# Changing a minibinder against protoporphyrinogen IX dehydrogenase

The target is a menaquinone-dependent protoporphyrinogen IX dehydrogenase from Aeromonadaceae, an enzyme of heme synthesis. The site is mostly helical, with aromatic and aliphatic side chains bordered by lysines and arginines.

Target sequence: MGKLLVLYSSCNGQTKKIIAAMTDEFAGYEVDMVDLHTLPRKNLSKYDKVLLGASIRYGHFHHSVYSFIYAHSEQLEVADAGFFCVCLTARKPEKADPKNNAYVKKFLAKSSWRPKSIGVFAGALKYSEYNWWQTRIIQLIMKITGGSTDTSRDIEFTDWELVKGFARKFIGGRAAERQ

Starting binder, 68 residues: GELSEDDLAAVQEVAEELERNAPYFSEQDFPDMEGLIEAAAMEIDDEEMARQFKSEMLGHVYYLRAQQ

All structures and effects on binding here are estimates from a structure prediction model, not measurements. Each mutant is compared with the template, the best design so far. Changes are always in the binder, and the residues they touch belong to the target.

## 1. What does Ala39→Leu do?

Ala39, in helix 2, only grazes the target's Gly59 and Tyr103. The change is predicted to weaken binding. Leucine packs against both, but binder Ile37 loses Ile137, so the added bulk may shift the helix.

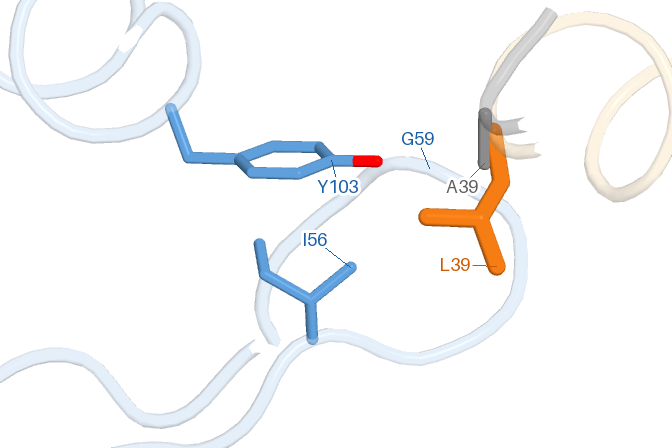
Ala39→Leu near Ile56, Gly59 and Tyr103, with the old side chain gray, the new one orange and target residues blue. Here and below, any dashes link polar atoms that lie close in one sampled model; some don't hold up in repeat predictions, and the text doesn't count them.

## 2. How do Leu18→Met and Asp45→Ala fare?

Leu18, in helix 1, rests on Trp132, while loop residue Asp45 forms a salt bridge with Lys92. Together the changes are predicted to weaken binding. Methionine still meets Trp132, but alanine has no lasting partner. The lost bridge may be responsible, though neither change is tested alone.

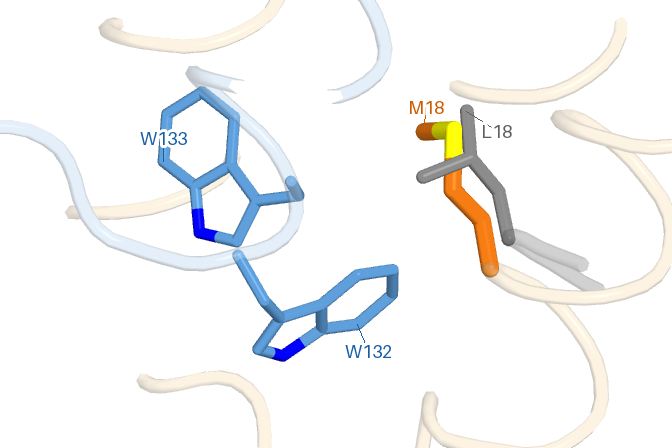
Leu18→Met beside the target's Trp132 and Trp133.

## 3. What follows from Phe25→Tyr with Met33→Gln?

Loop residue Phe25 touches Trp132 and Trp133, and Met33 in helix 2 lies against Trp133. This pair is predicted to strengthen binding and becomes the template. Tyrosine keeps only Trp132, glutamine stays on Trp133, and binder Leu18 gains Trp133 and Ile137. This mutant alone cannot show which change helps.

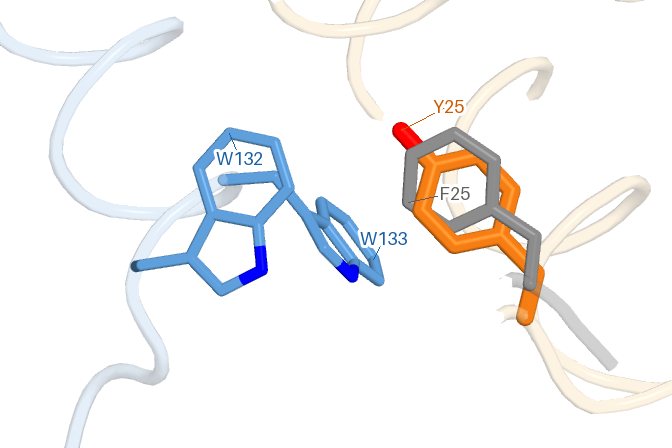
Phe25→Tyr beside the target's Trp132 and Trp133.

## 4. What about Asp6→Trp with Met42→Asp?

Asp6, in helix 1, pairs with Lys143, and Met42, in helix 2, covers Ala102 and Tyr103. The mutant is predicted to weaken binding greatly. Tryptophan hardly reaches Lys143, while the new aspartate bridges to Lys106. That bridge probably cannot repay the loss of both the original bridge and the nonpolar packing.

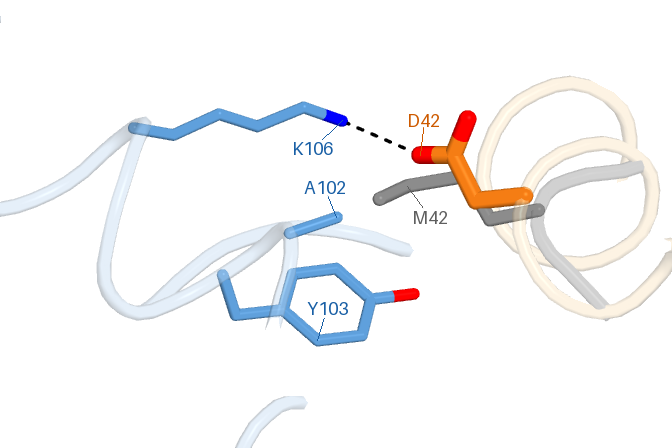
Met42→Asp near the target's Ala102, Tyr103 and Lys106.

## 5. What happens with Ala40→Trp?

Ala40, in helix 2, sits against Ile141. Predicted binding weakens sharply. Tryptophan touches Trp133, Ile137 and Ile141, but binder Asp32 and Gln33 lose their target contacts. The large ring seems to wedge the helix away.

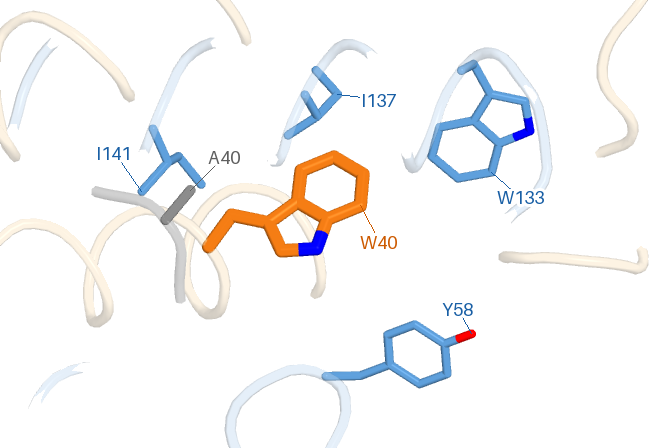
Ala40→Trp among the target's Tyr58, Trp133, Ile137 and Ile141.

## 6. What does Tyr25→Phe do?

Tyr25 packs against Trp132. Restoring phenylalanine is predicted to strengthen binding, and this mutant becomes the template. The ring again reaches both tryptophans, perhaps fitting better without a polar hydroxyl. Only Met33→Gln now differs from the start, so it apparently accounts for the gain in mutant 3.

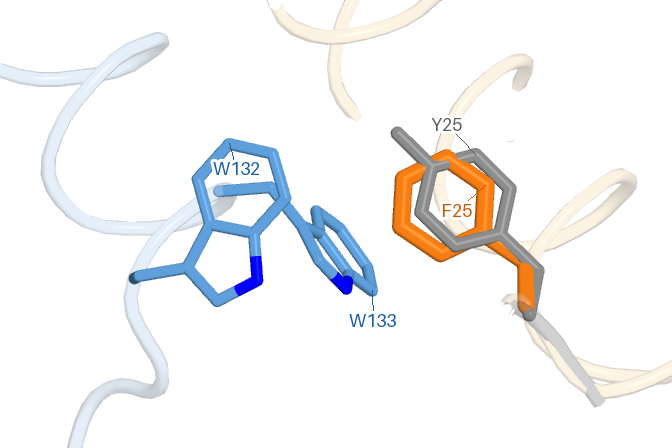
Tyr25→Phe beside the target's Trp132 and Trp133.

## 7. How do Glu17→Phe and Met42→Leu fare?

Glu17, in helix 1, touches Trp132 and bridges to Arg136, while Met42 covers Ala102 and Tyr103. The pair is predicted to weaken binding substantially. Phenylalanine packs against both tryptophans and Arg136 but cannot pair with the arginine's charge, and leucine keeps only Tyr103. Binder Leu18 also loses Trp132, possibly crowded out by the ring. Either change could be responsible.

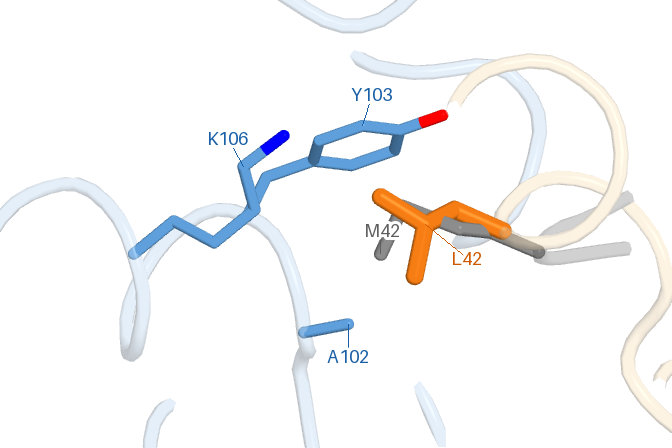
Met42→Leu near the target's Ala102, Tyr103 and Lys106.

## 8. What follows from Ala40→Asp?

Ala40 offers Ile141 a single methyl group. The change is predicted to weaken binding greatly. Aspartate hydrogen-bonds to Gln134, but lies against Ile137 and Ile141, where burying a charge is probably costly. With tryptophan also disfavored, this spot appears to suit something small and nonpolar.

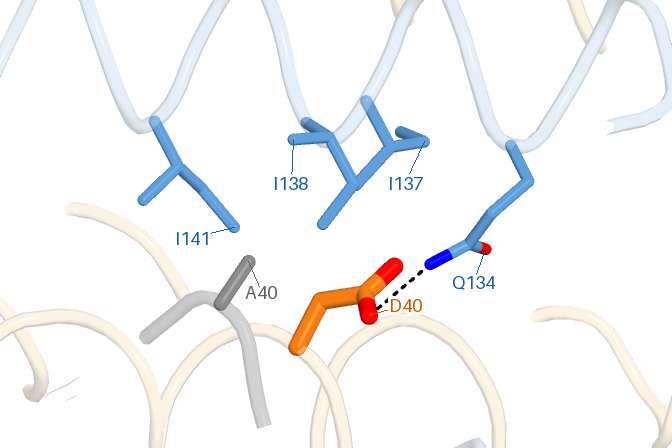
Ala40→Asp among the target's Gln134, Ile137, Ile138 and Ile141.

## 9. What about Leu36→Tyr with Glu43→Asp?

Both sit in helix 2. Leu36 nestles among Tyr58, Trp133, Gln134, Ile137 and Ile138. Glu43 packs against Leu88, Thr89 and Ile141, hydrogen-bonds to Thr89's side chain and backbone, bridges to Arg91 and makes a backbone hydrogen bond to Lys92.

Predicted binding weakens markedly. Tyrosine keeps leucine's partners, while aspartate loses Leu88 and the Thr89 hydrogen bonds. Its shorter reach may explain the result, although tyrosine's bulk could contribute.

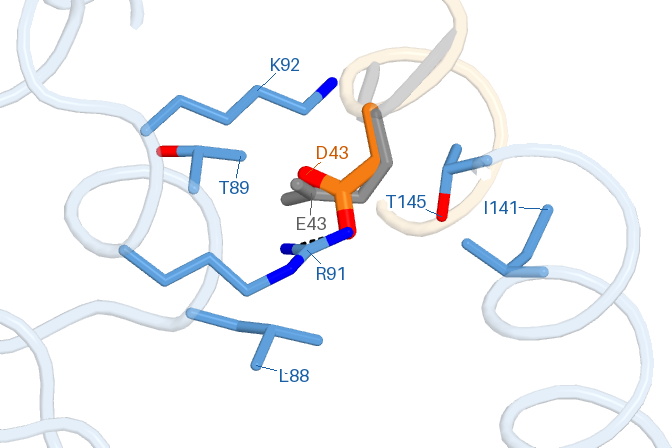
Glu43→Asp near the target's Thr89, Arg91 and Lys92.

## 10. What happens with Leu18→Trp and Met42→Ile?

Leu18 touches Trp132, and Met42 touches Ala102 and Tyr103. Combined, these changes are predicted to weaken binding. Tryptophan adds Trp133 and Ile137, and isoleucine keeps only Tyr103. Binder Leu36 loses Tyr58 and Ile138, suggesting that packing gained in one place disturbs it elsewhere.

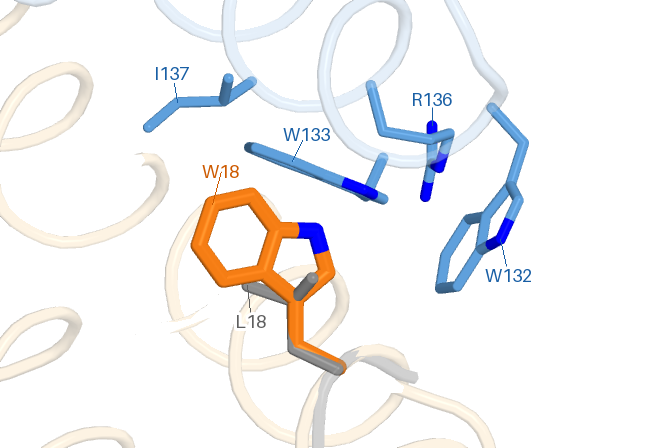
Leu18→Trp near the target's Trp132, Trp133, Arg136 and Ile137.

## 11. What does Val11→Ile do?

Val11, in helix 1, meets Leu140. The extra carbon is predicted to weaken binding. Isoleucine also reaches Ile144, but binder Leu3 loses that same residue, so the larger side chain may simply displace a neighbor.

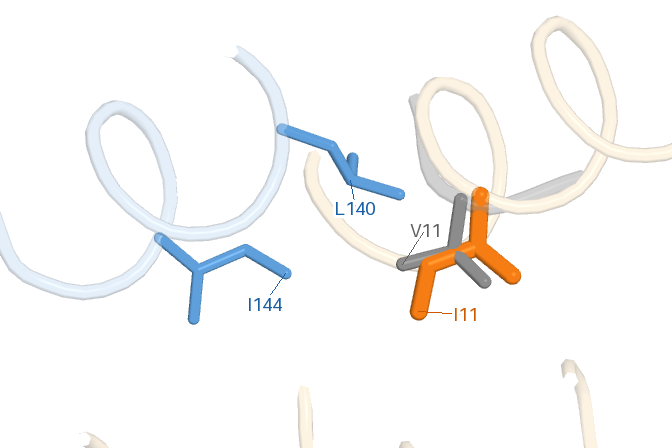
Val11→Ile beside the target's Leu140 and Ile144.

## 12. How does Leu18→Ser fare?

Leu18 provides nonpolar cover for Trp132. Serine here is predicted to weaken binding severely. It touches Trp133 instead, while binder Leu36 loses Trp133 and Met57 loses Leu140. A small polar side chain probably leaves this hydrophobic region poorly filled.

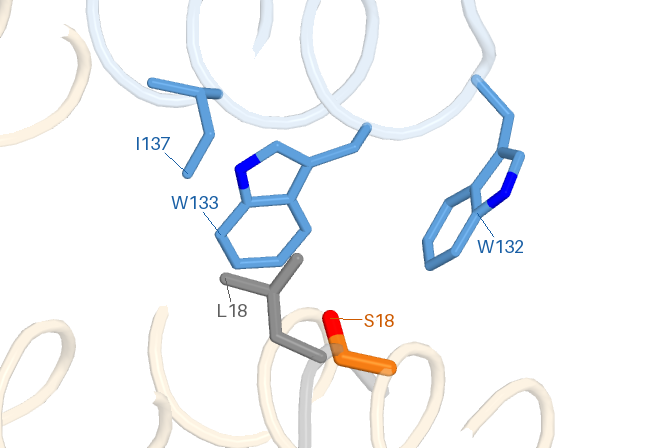
Leu18→Ser near the target's Trp132, Trp133 and Ile137.

## 13. What follows from Glu43→Val?

Glu43 combines nonpolar packing with bonds to Thr89, Arg91 and Lys92. The swap is predicted to weaken binding greatly. Valine still touches Leu88, Thr89 and Ile141 but makes none of those bonds. Since this change stands alone, it points to the polar network as important.

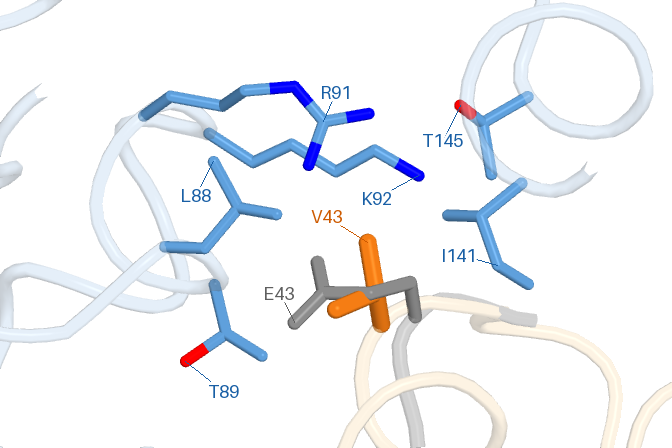
Glu43→Val near the target's Leu88, Thr89, Arg91 and Ile141.

## 14. What about Gln33→Ile with Met42→Ile?

Gln33 lies against Trp133, and Met42 against Ala102 and Tyr103. The two changes are predicted to strengthen binding, and both enter the template. Ile33 keeps Trp133 and Ile42 keeps Tyr103. Compact nonpolar side chains may suit these rings, but the contacts do not explain the gain. Ile42 also appeared in the weaker mutant 10, and neither change can be credited alone.

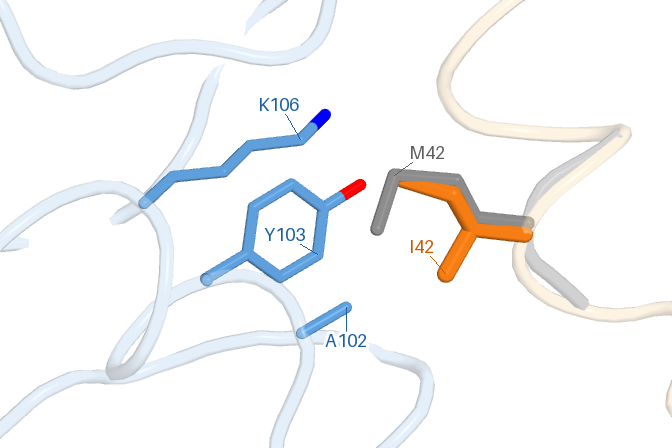
Met42→Ile near the target's Ala102, Tyr103 and Lys106.

## 15. What happens with Ala15→Lys?

Ala15, in helix 1, has no lasting contact with the target. Predicted binding is essentially unchanged, and the template stays. Lysine finds no partner either, so the position probably lies outside the interface.

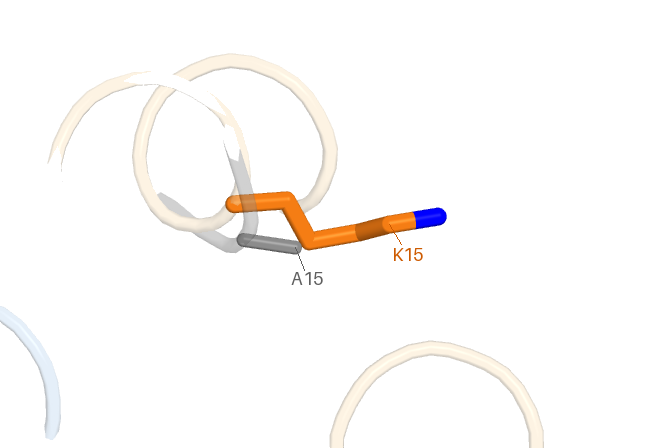
Ala15→Lys, with no target residue close enough to draw.

## 16. How do Asp7→Asn and Glu43→Asn fare?

Asp7, in helix 1, touches Ile144 and bridges to Lys143, while Glu43 engages Thr89, Arg91 and Lys92. The mutant is predicted to weaken binding considerably. Hydrogen bonds replace both salt bridges, and Asn43 loses Leu88 and Thr89. Neutral amides probably suit these positive partners less well, though the two changes cannot be separated.

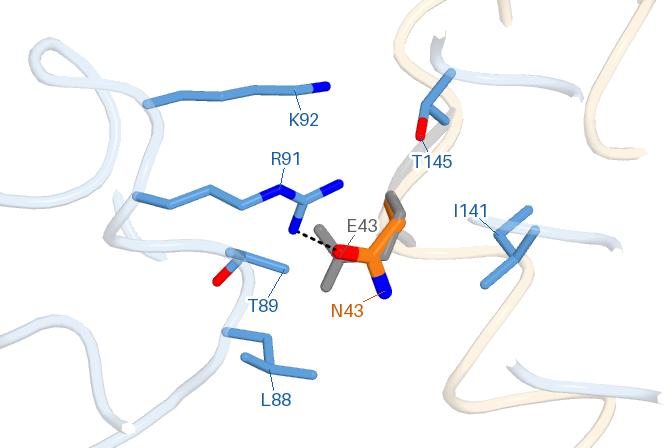
Glu43→Asn near the target's Thr89, Arg91 and Lys92.

## 17. What do Leu36→Tyr and Glu43→Asp do on this template?

With Ile33 and Ile42 in place, Leu36 still sits between Tyr58 and the Trp133 helix, and Glu43 retains its network. The pair is again predicted to weaken binding greatly. Tyrosine keeps the same partners, and aspartate bridges to both Arg91 and Lys92 and hydrogen-bonds to Thr89. Yet it misses Leu88 and the Thr89 backbone, as in mutant 9, suggesting that reach matters alongside charge. Tyrosine's share remains unknown.

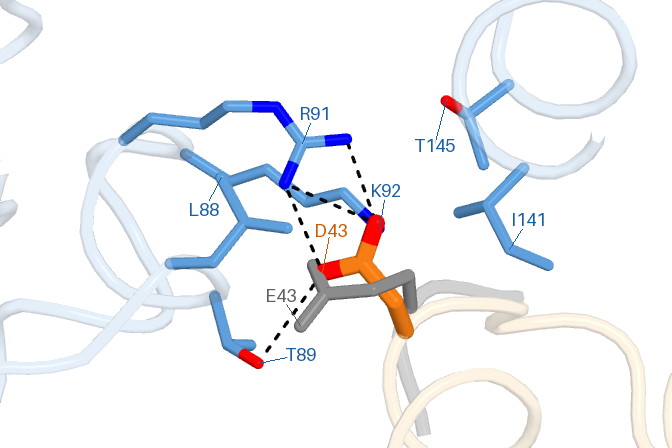
Glu43→Asp near the target's Leu88, Thr89, Arg91 and Lys92.

## 18. What follows from Glu17→Gln?

Glu17 packs against Trp132 and Arg136 and forms a salt bridge with the latter. The change leaves predicted binding about level, so the template stays. Glutamine keeps Trp132 and hydrogen-bonds to Arg136, which suggests that this charge is dispensable.

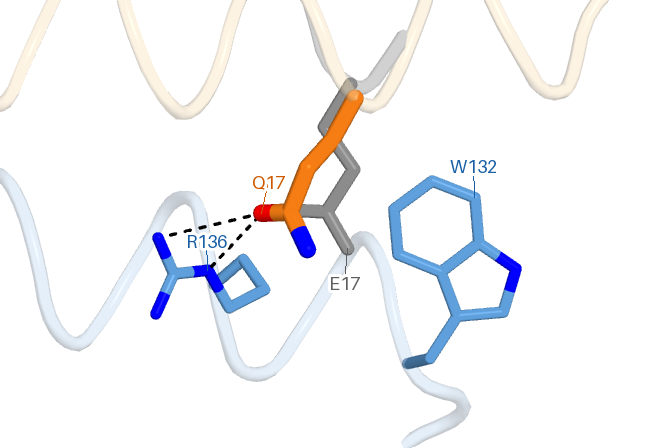
Glu17→Gln beside the target's Trp132 and Arg136.

## What this target wants

The best design is mutant 14, which differs from the start by Met33→Ile and Met42→Ile. Its modelled interface is confident, and it is predicted to bind much more strongly than the starting binder.

Final sequence: GELSEDDLAAVQEVAEELERNAPYFSEQDFPDIEGLIEAAAIEIDDEEMARQFKSEMLGHVYYLRAQQ

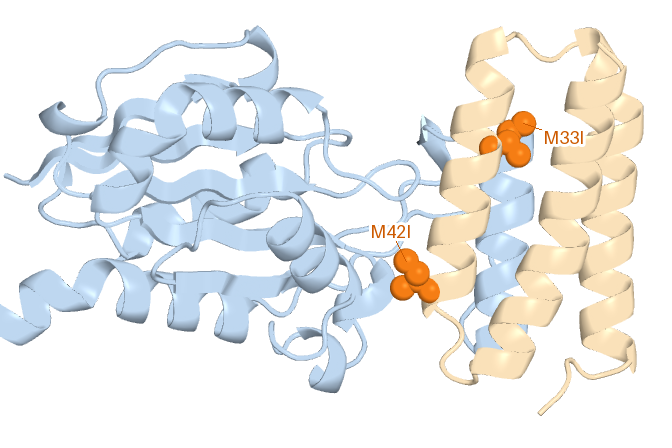
The final complex, with the target pale blue, the binder pale orange and side chains that differ from the start as orange spheres.

The predictions favor closely fitted nonpolar side chains along the target helix from Trp132 to Ile144. Binder Leu18, Phe25 and Ile33 meet the two tryptophans, Leu36 spans Tyr58 and that helix, and small Ala40 faces Ile141. Val11 covers Leu140, and Ile42 rests on Tyr103. Binder Ile44, Phe53 and Met57 add packing but were never varied.

Among polar residues, the predictions favor glutamate at binder position 43, whose length and charge suit the target's Thr89 and Arg91. Binder Asp6, Asp7 and Asp45 pair with lysines and seem worth keeping, although each was changed only alongside another residue. Position 17 accepts glutamine, and position 15 accepts lysine.

The predictions disfavor extra bulk at binder positions 11, 39 and 40, a buried charge at 40, serine at 18, tyrosine at 25 and the loss of Glu43's polar bonds. A side chain that gains contacts can still weaken predicted binding, often while its neighbors lose theirs.